# Side-chain replacements in a minibinder against Motilimonas LptA

The target was the lipopolysaccharide export system protein LptA from Motilimonas, or possibly one domain of it. Its binding site comprised an exposed strand edge and the adjoining sheet surface.

Target sequence: MTNLNIALLSLTLFSSQALALASDSQQPINIYADSNTVDLNSNTTTFFGNVVATQGSIKMTGDKLIGIREKTGEIMISTGNPATFYQMMDDGKPINAQAQEIRYVKATNKIILSNNAVISQLDSSYKAEKITYDISSRKIEGKKGNQQTRTVFTPAQFESKKSDKSAD

Starting sequence of the 79-residue binder: MSKRERVIRRAIANAAAVQAFMAEFIIGGPPARMSQEFELYPLPDGRLLLRSTTTAIDKDGNEREFVMTSLVDPKDDDQ

The binder's third strand paired with the target's backbone between Ile29 and Asp34, while its first helix lay across the sheet. All structures and binding changes were computed, and none was confirmed by measurement. Each variant was compared with its parent sequence, the best design up to that point.

## Glu24Gln/Phe66Trp

In this model, Glu24Gln/Phe66Trp appeared to leave the binder far worse at binding, with no reliable complex. Glu24 had formed a salt bridge with target Arg69, and Phe66 had rested against target Ile29 and Ile31. Either the lost charge or the larger ring could have been responsible.

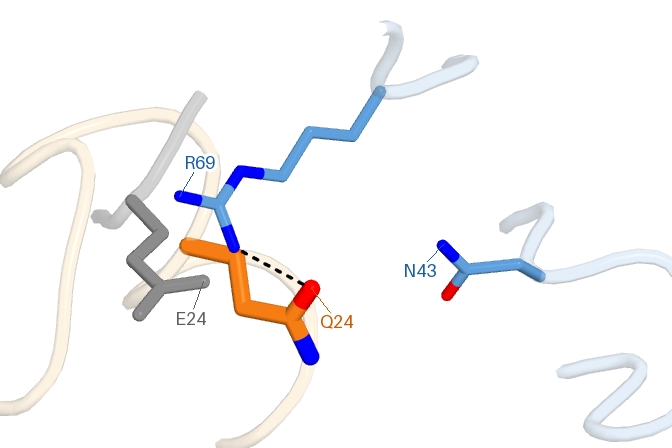
Glu24Gln near target Asn43 and Arg69, with the old side chain gray, the new one orange and target residues blue. Here and below, any dashes link polar atoms that lie close in one sampled model; some don't hold up in repeat predictions, and the text doesn't count them.

## Phe25Ala

Predicted binding by the Phe25Ala variant fell far below the parent's, and its placement was uncertain. This helical phenylalanine had contacted target Gly67, Arg69, Glu74, Ile75 and Met76, a surface that a methyl group presumably could not cover.

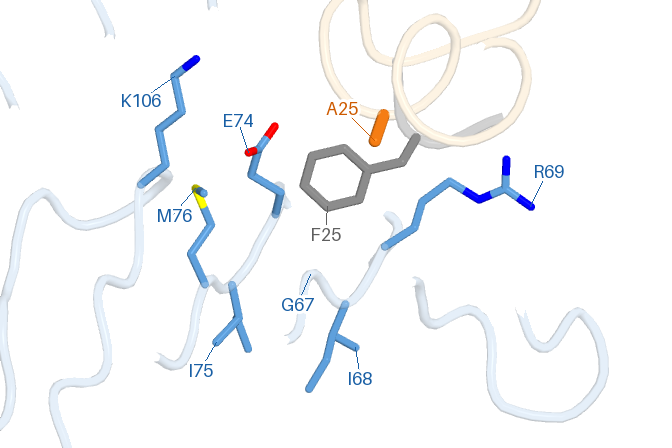
Phe25Ala with target Gly67 to Arg69, Glu74 to Met76 and Lys106.

## Ala23Gly/Glu65Leu

Modeling suggested that, upon Ala23Gly/Glu65Leu, the binder gained affinity, and both replacements were carried forward. Helix position 23 made no stable target contact before or after. Leu65 kept the glutamate's contact with target Pro28 and its backbone pairing with target Ile29. Binder Arg64 gained a hydrogen bond to the target's Ser25 backbone, and Phe66 reached target Phe47. Leucine may suit the nonpolar proline better, although neither replacement was tested alone.

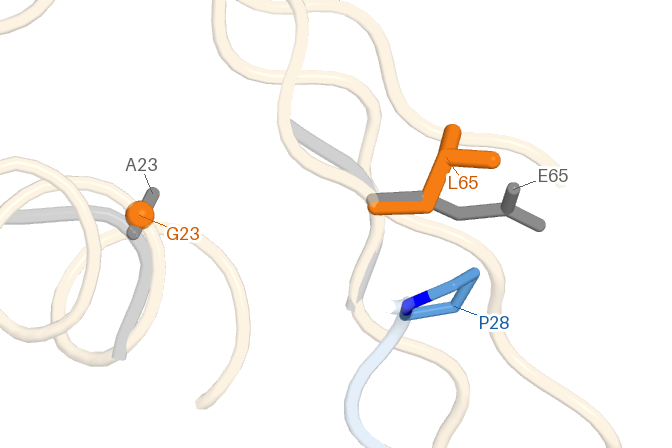
Glu65Leu and Ala23Gly, with target Pro28 and the old binder superimposed on the new pose.

## Phe25Tyr

Phe25Tyr appeared to make the binder much worse at binding in the model. Of the phenylalanine's target partners, tyrosine kept only Glu74 and Met76, and the backbone hydrogen bond to target Lys106 disappeared. The site probably could not accommodate the added hydroxyl without displacing the ring.

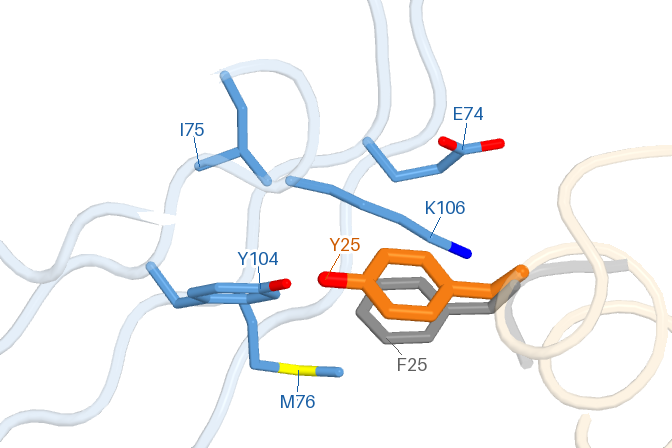
Phe25Tyr with target Glu74, Met76, Tyr104 and Lys106, the old binder overlaid on the new pose.

## Glu24Lys

Computed binding by the Glu24Lys variant trailed that of the parent. The salt bridge with target Arg69 was lost, and lysine only grazed that residue and target Glu74. A positive charge beside arginine was likely a poor match.

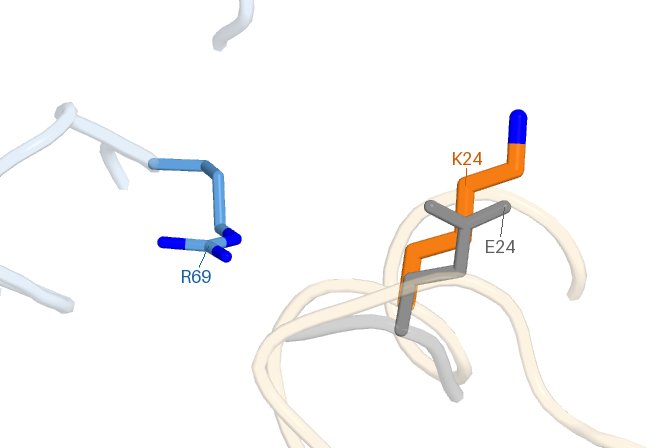
Glu24Lys beside target Arg69.

## Asn14Lys/Arg64Tyr

Modeling indicated a large loss of affinity upon Asn14Lys/Arg64Tyr, with no dependable binding position. Asn14, in the helix, had hydrogen-bonded to both the backbone and side chain of target Asn36, a role lysine would struggle to reproduce. Arg64 had engaged target Ser25 and Gln26. The two effects could not be separated.

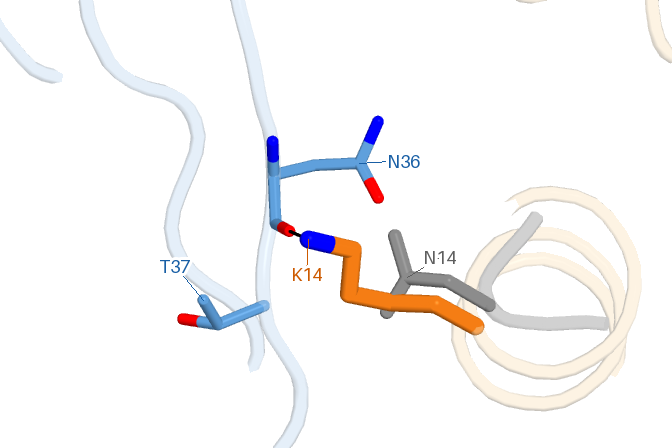
Asn14Lys near target Asn36 and Thr37.

## Val18Phe

In the model, Val18Phe left the binder far poorer at binding and without a well-defined complex. Val18 had fitted between the helix and target Asn36, Thr37, Val38 and Phe47, where an aromatic ring was probably too large.

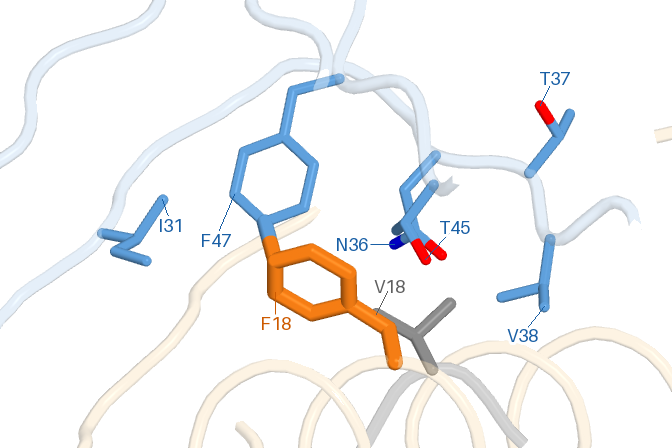
Val18Phe with target Ile31, Asn36 to Val38, Thr45 and Phe47.

## Phe21Lys/Arg64Leu

Binding by the Phe21Lys/Arg64Leu variant was predicted to lag far behind the parent's, and no orientation was convincing. Phe21 had covered target Val38, Asn43, Thr44, Thr45 and Arg69. Lysine put a charge on that surface, while leucine lacked the side-chain donors Arg64 could offer target Ser25. Either could have contributed.

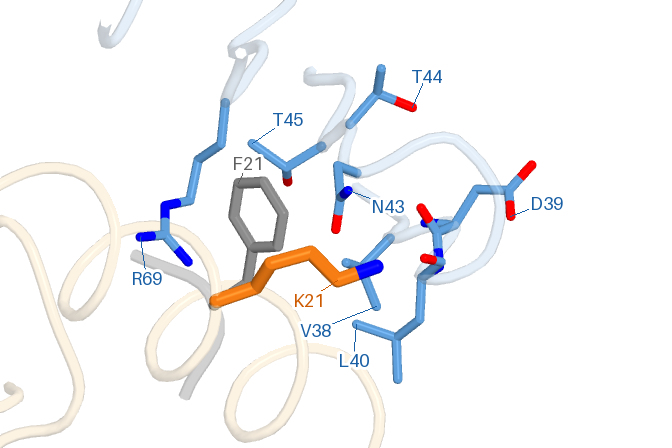
Phe21Lys with target Val38, Thr45 and Arg69, the variant superimposed on the earlier pose.

## Arg64Ile/Phe66Pro

Modeling suggested that affinity dropped sharply upon Arg64Ile/Phe66Pro, leaving the complex unresolved. Arg64 had bonded to target Ser25, and Phe66 had contacted target Ile29, Ile31 and Phe47. Proline lacks a backbone NH and may have distorted the pairing strand, though its effect was not isolated.

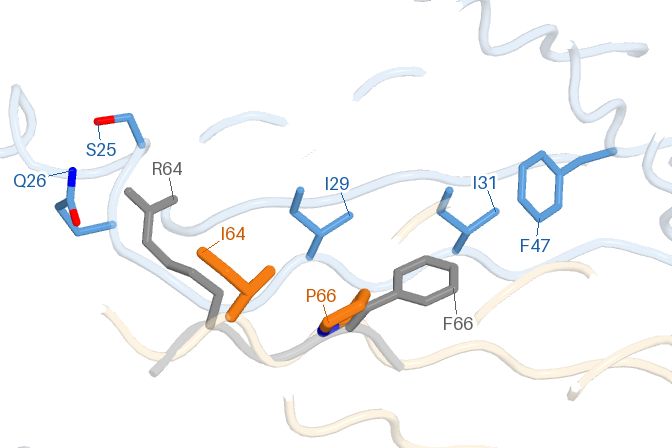
Arg64Ile/Phe66Pro with target Ser25, Gln26, Ile29, Ile31 and Phe47, the variant overlaid on the earlier pose.

## Ser70Lys/Leu71Ile

In this model, Ser70Lys/Leu71Ile greatly impaired binding, and the binder could not be placed reliably. Ser70 had only brushed target Ala33 to Asn36, whereas Leu71 had lain against target Asp34 and paired with its backbone. A long, charged lysine or an isoleucine branched near the backbone may have disturbed this end of the strand.

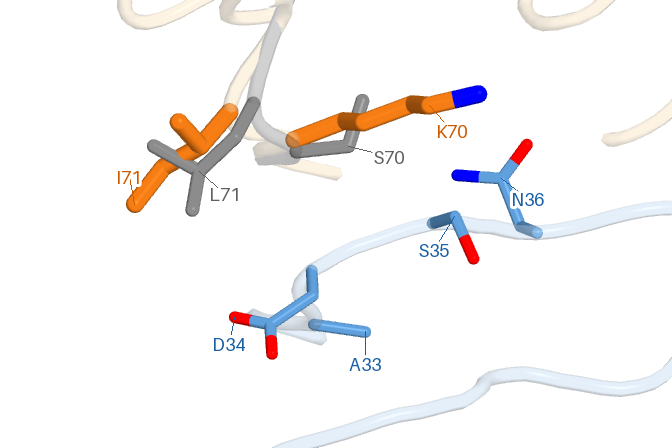
Ser70Lys/Leu71Ile with target Ala33 to Asn36, the variant superimposed on the earlier pose.

## Ser70Asn

Predicted binding by the Ser70Asn variant surpassed the parent's, and it became the new parent sequence. Where serine had made only glancing contact, asparagine formed a hydrogen bond to target Asn36. This plausibly explained the gain, which came despite loss of the bond between binder Arg64 and target Ser25.

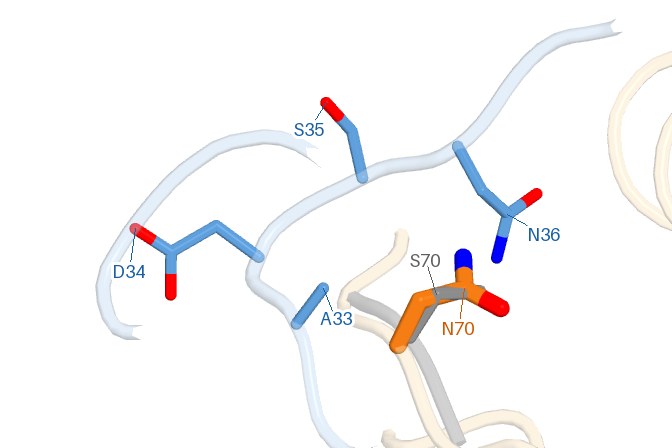
Ser70Asn with target Ala33 to Asn36, the old binder overlaid on the new pose.

## Phe25Val/Met68Trp

Modeling pointed to much lower affinity upon Phe25Val/Met68Trp, with no credible bound arrangement. Valine was probably too small for the target surface around Gly67 and Met76 that Phe25 had occupied. Tryptophan may also have crowded the strand where Met68 had touched target Asn36.

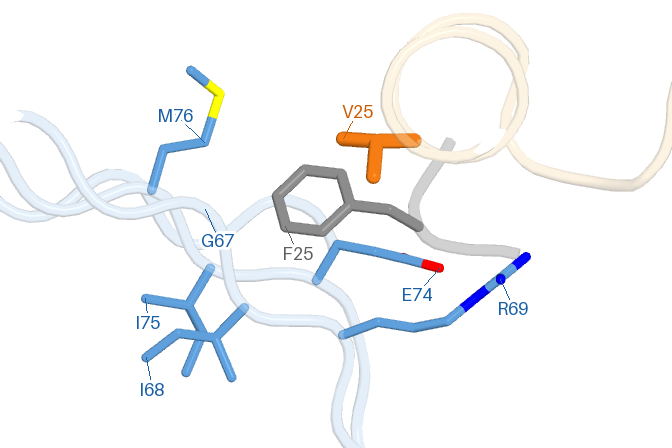
Phe25Val with target Gly67 to Arg69 and Glu74 to Met76.

## Asn70Asp

Asn70Asp appeared to leave the modeled binder far worse at binding. Aspartate retained the hydrogen bond to target Asn36, so the contacts did not explain the decline. An unfavorable negative charge near target Asp34 was one possibility.

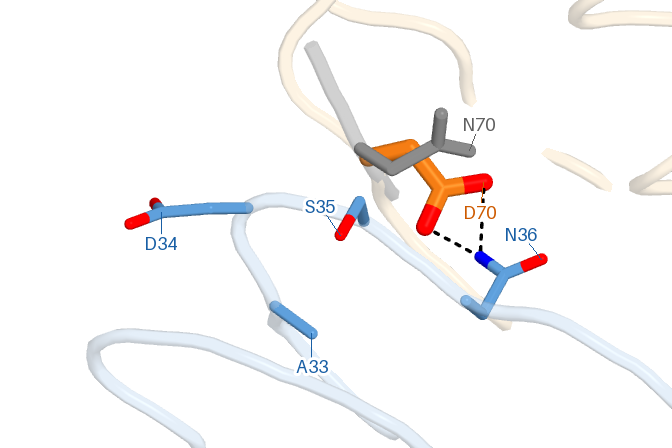
Asn70Asp beside target Ala33 to Asn36.

## Phe21Met/Leu43Met

Computed binding by the Phe21Met/Leu43Met variant fell short of the parent's. Met21 kept target Val38, Asn43 and Thr44 and added Leu40, but lost Thr45, Gly67 and Arg69. Binder Val18 traded target Asn36 for Thr45, while Phe25 and Phe66 lost target Arg69 and Phe47, respectively. Binder position 43, in the first strand, never steadily touched the target. Loss of the flat ring was thus the likelier, though unproven, cause.

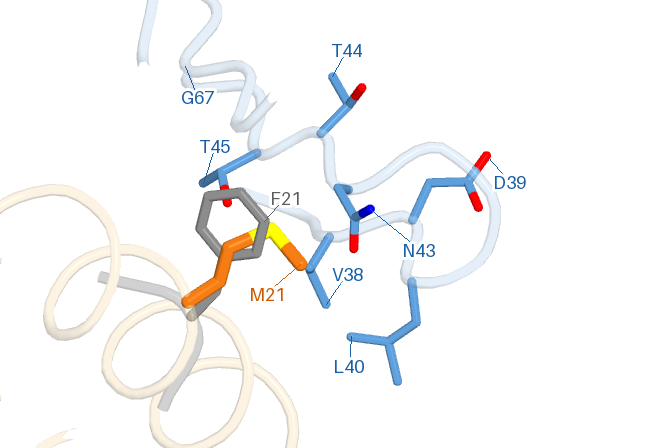
Phe21Met with target Val38 to Leu40, Asn43 to Thr45 and Gly67.

## Val18Trp

Modeling suggested that the binder lost much of its affinity upon Val18Trp and had no clear docking position. Valine had sat against target Asn36, Thr37 and Phe47. As with phenylalanine, the result implied too little room for a large ring.

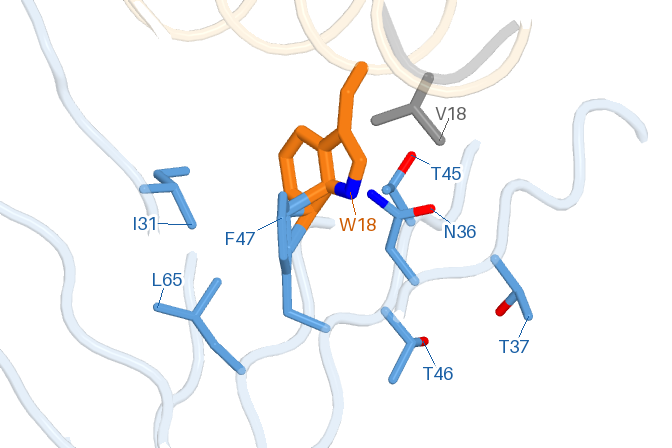
Val18Trp with target Ile31, Asn36, Thr37, Thr45 and Phe47.

## Glu37Gly/Ala56Val

In this model, Glu37Gly/Ala56Val appeared to improve binding, and both replacements were retained. Neither position, in the binder's first and second strands respectively, made lasting target contact. Binder Arg64 regained its bond to target Ser25, while Phe66 lost target Phe47. The contacts offered no clear explanation, and any effect through the binder's fold remained conjectural.

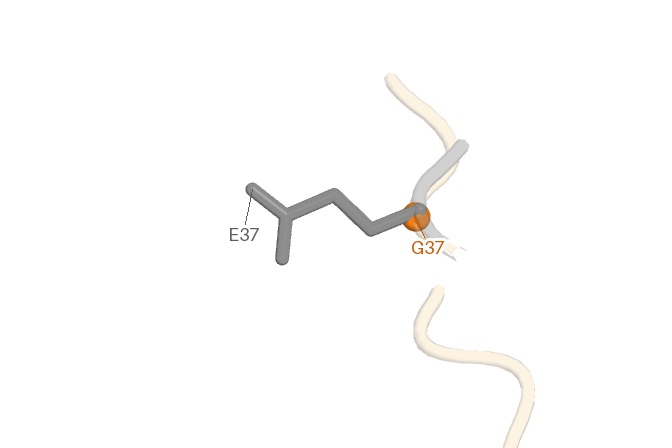
Glu37Gly, with no target residue close enough to be drawn.

## Phe25Ala in the updated parent

Predicted binding by this Phe25Ala variant again fell far below the parent's. The binder shifted, Ala25 kept none of the phenylalanine's target contacts, and binder Met22 lost target Phe47. The intervening replacements evidently had not made the ring dispensable.

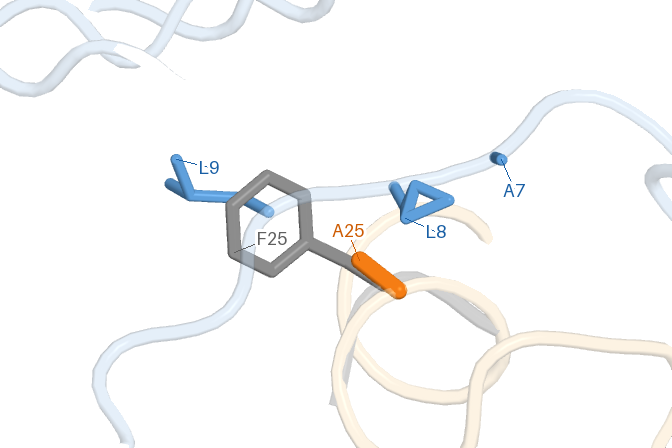
Phe25Ala with target Ala7, Leu8 and Leu9, the old binder superimposed on the new pose.

## Best design and preferences of the site

The best design carried Ala23Gly/Glu37Gly/Ala56Val/Glu65Leu/Ser70Asn. It was predicted to bind far better than the starting design, through a confidently modeled interface.

Final sequence: MSKRERVIRRAIANAAAVQAFMGEFIIGGPPARMSQGFELYPLPDGRLLLRSTTTVIDKDGNERLFVMTNLVDPKDDDQ

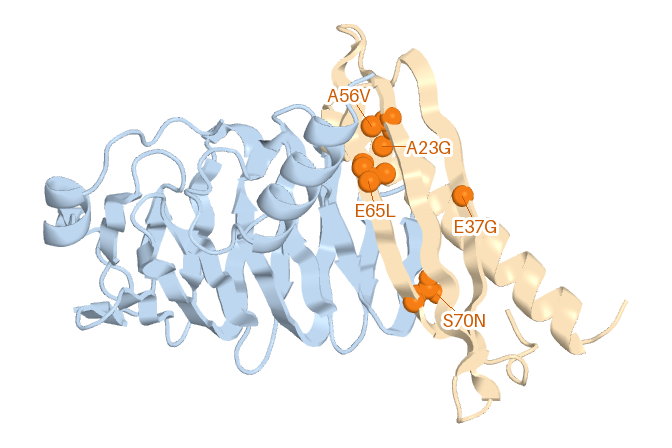
The final complex, with the target pale blue, the binder pale orange and side chains differing from the start as orange spheres.

The predictions favored a binder strand, through Leu65, Val67, Thr69 and Leu71, paired with the backbone of target Ile29, Ile31, Ala33 and Asp34. Along it, they supported a neutral amide at position 70 facing target Asn36. Leu65 beside target Pro28, Phe66 against target Ile29 and Ile31, and Arg64 near target Ser25 were also preferred, although these were changed only in combination.

On the binder's helix, the predictions favored phenylalanine at 25 near target Gly67 and Met76, a compact valine at 18 against target Phe47, and glutamate at 24 opposite target Arg69. Evidence for Phe21 over target Val38 and Thr45, and for Asn14 bonding to target Asn36, came from paired replacements. The changes most clearly disfavored were shrinking or hydroxylating Phe25, placing an aromatic ring at 18, and introducing a positive charge at 24 or a negative charge at 70.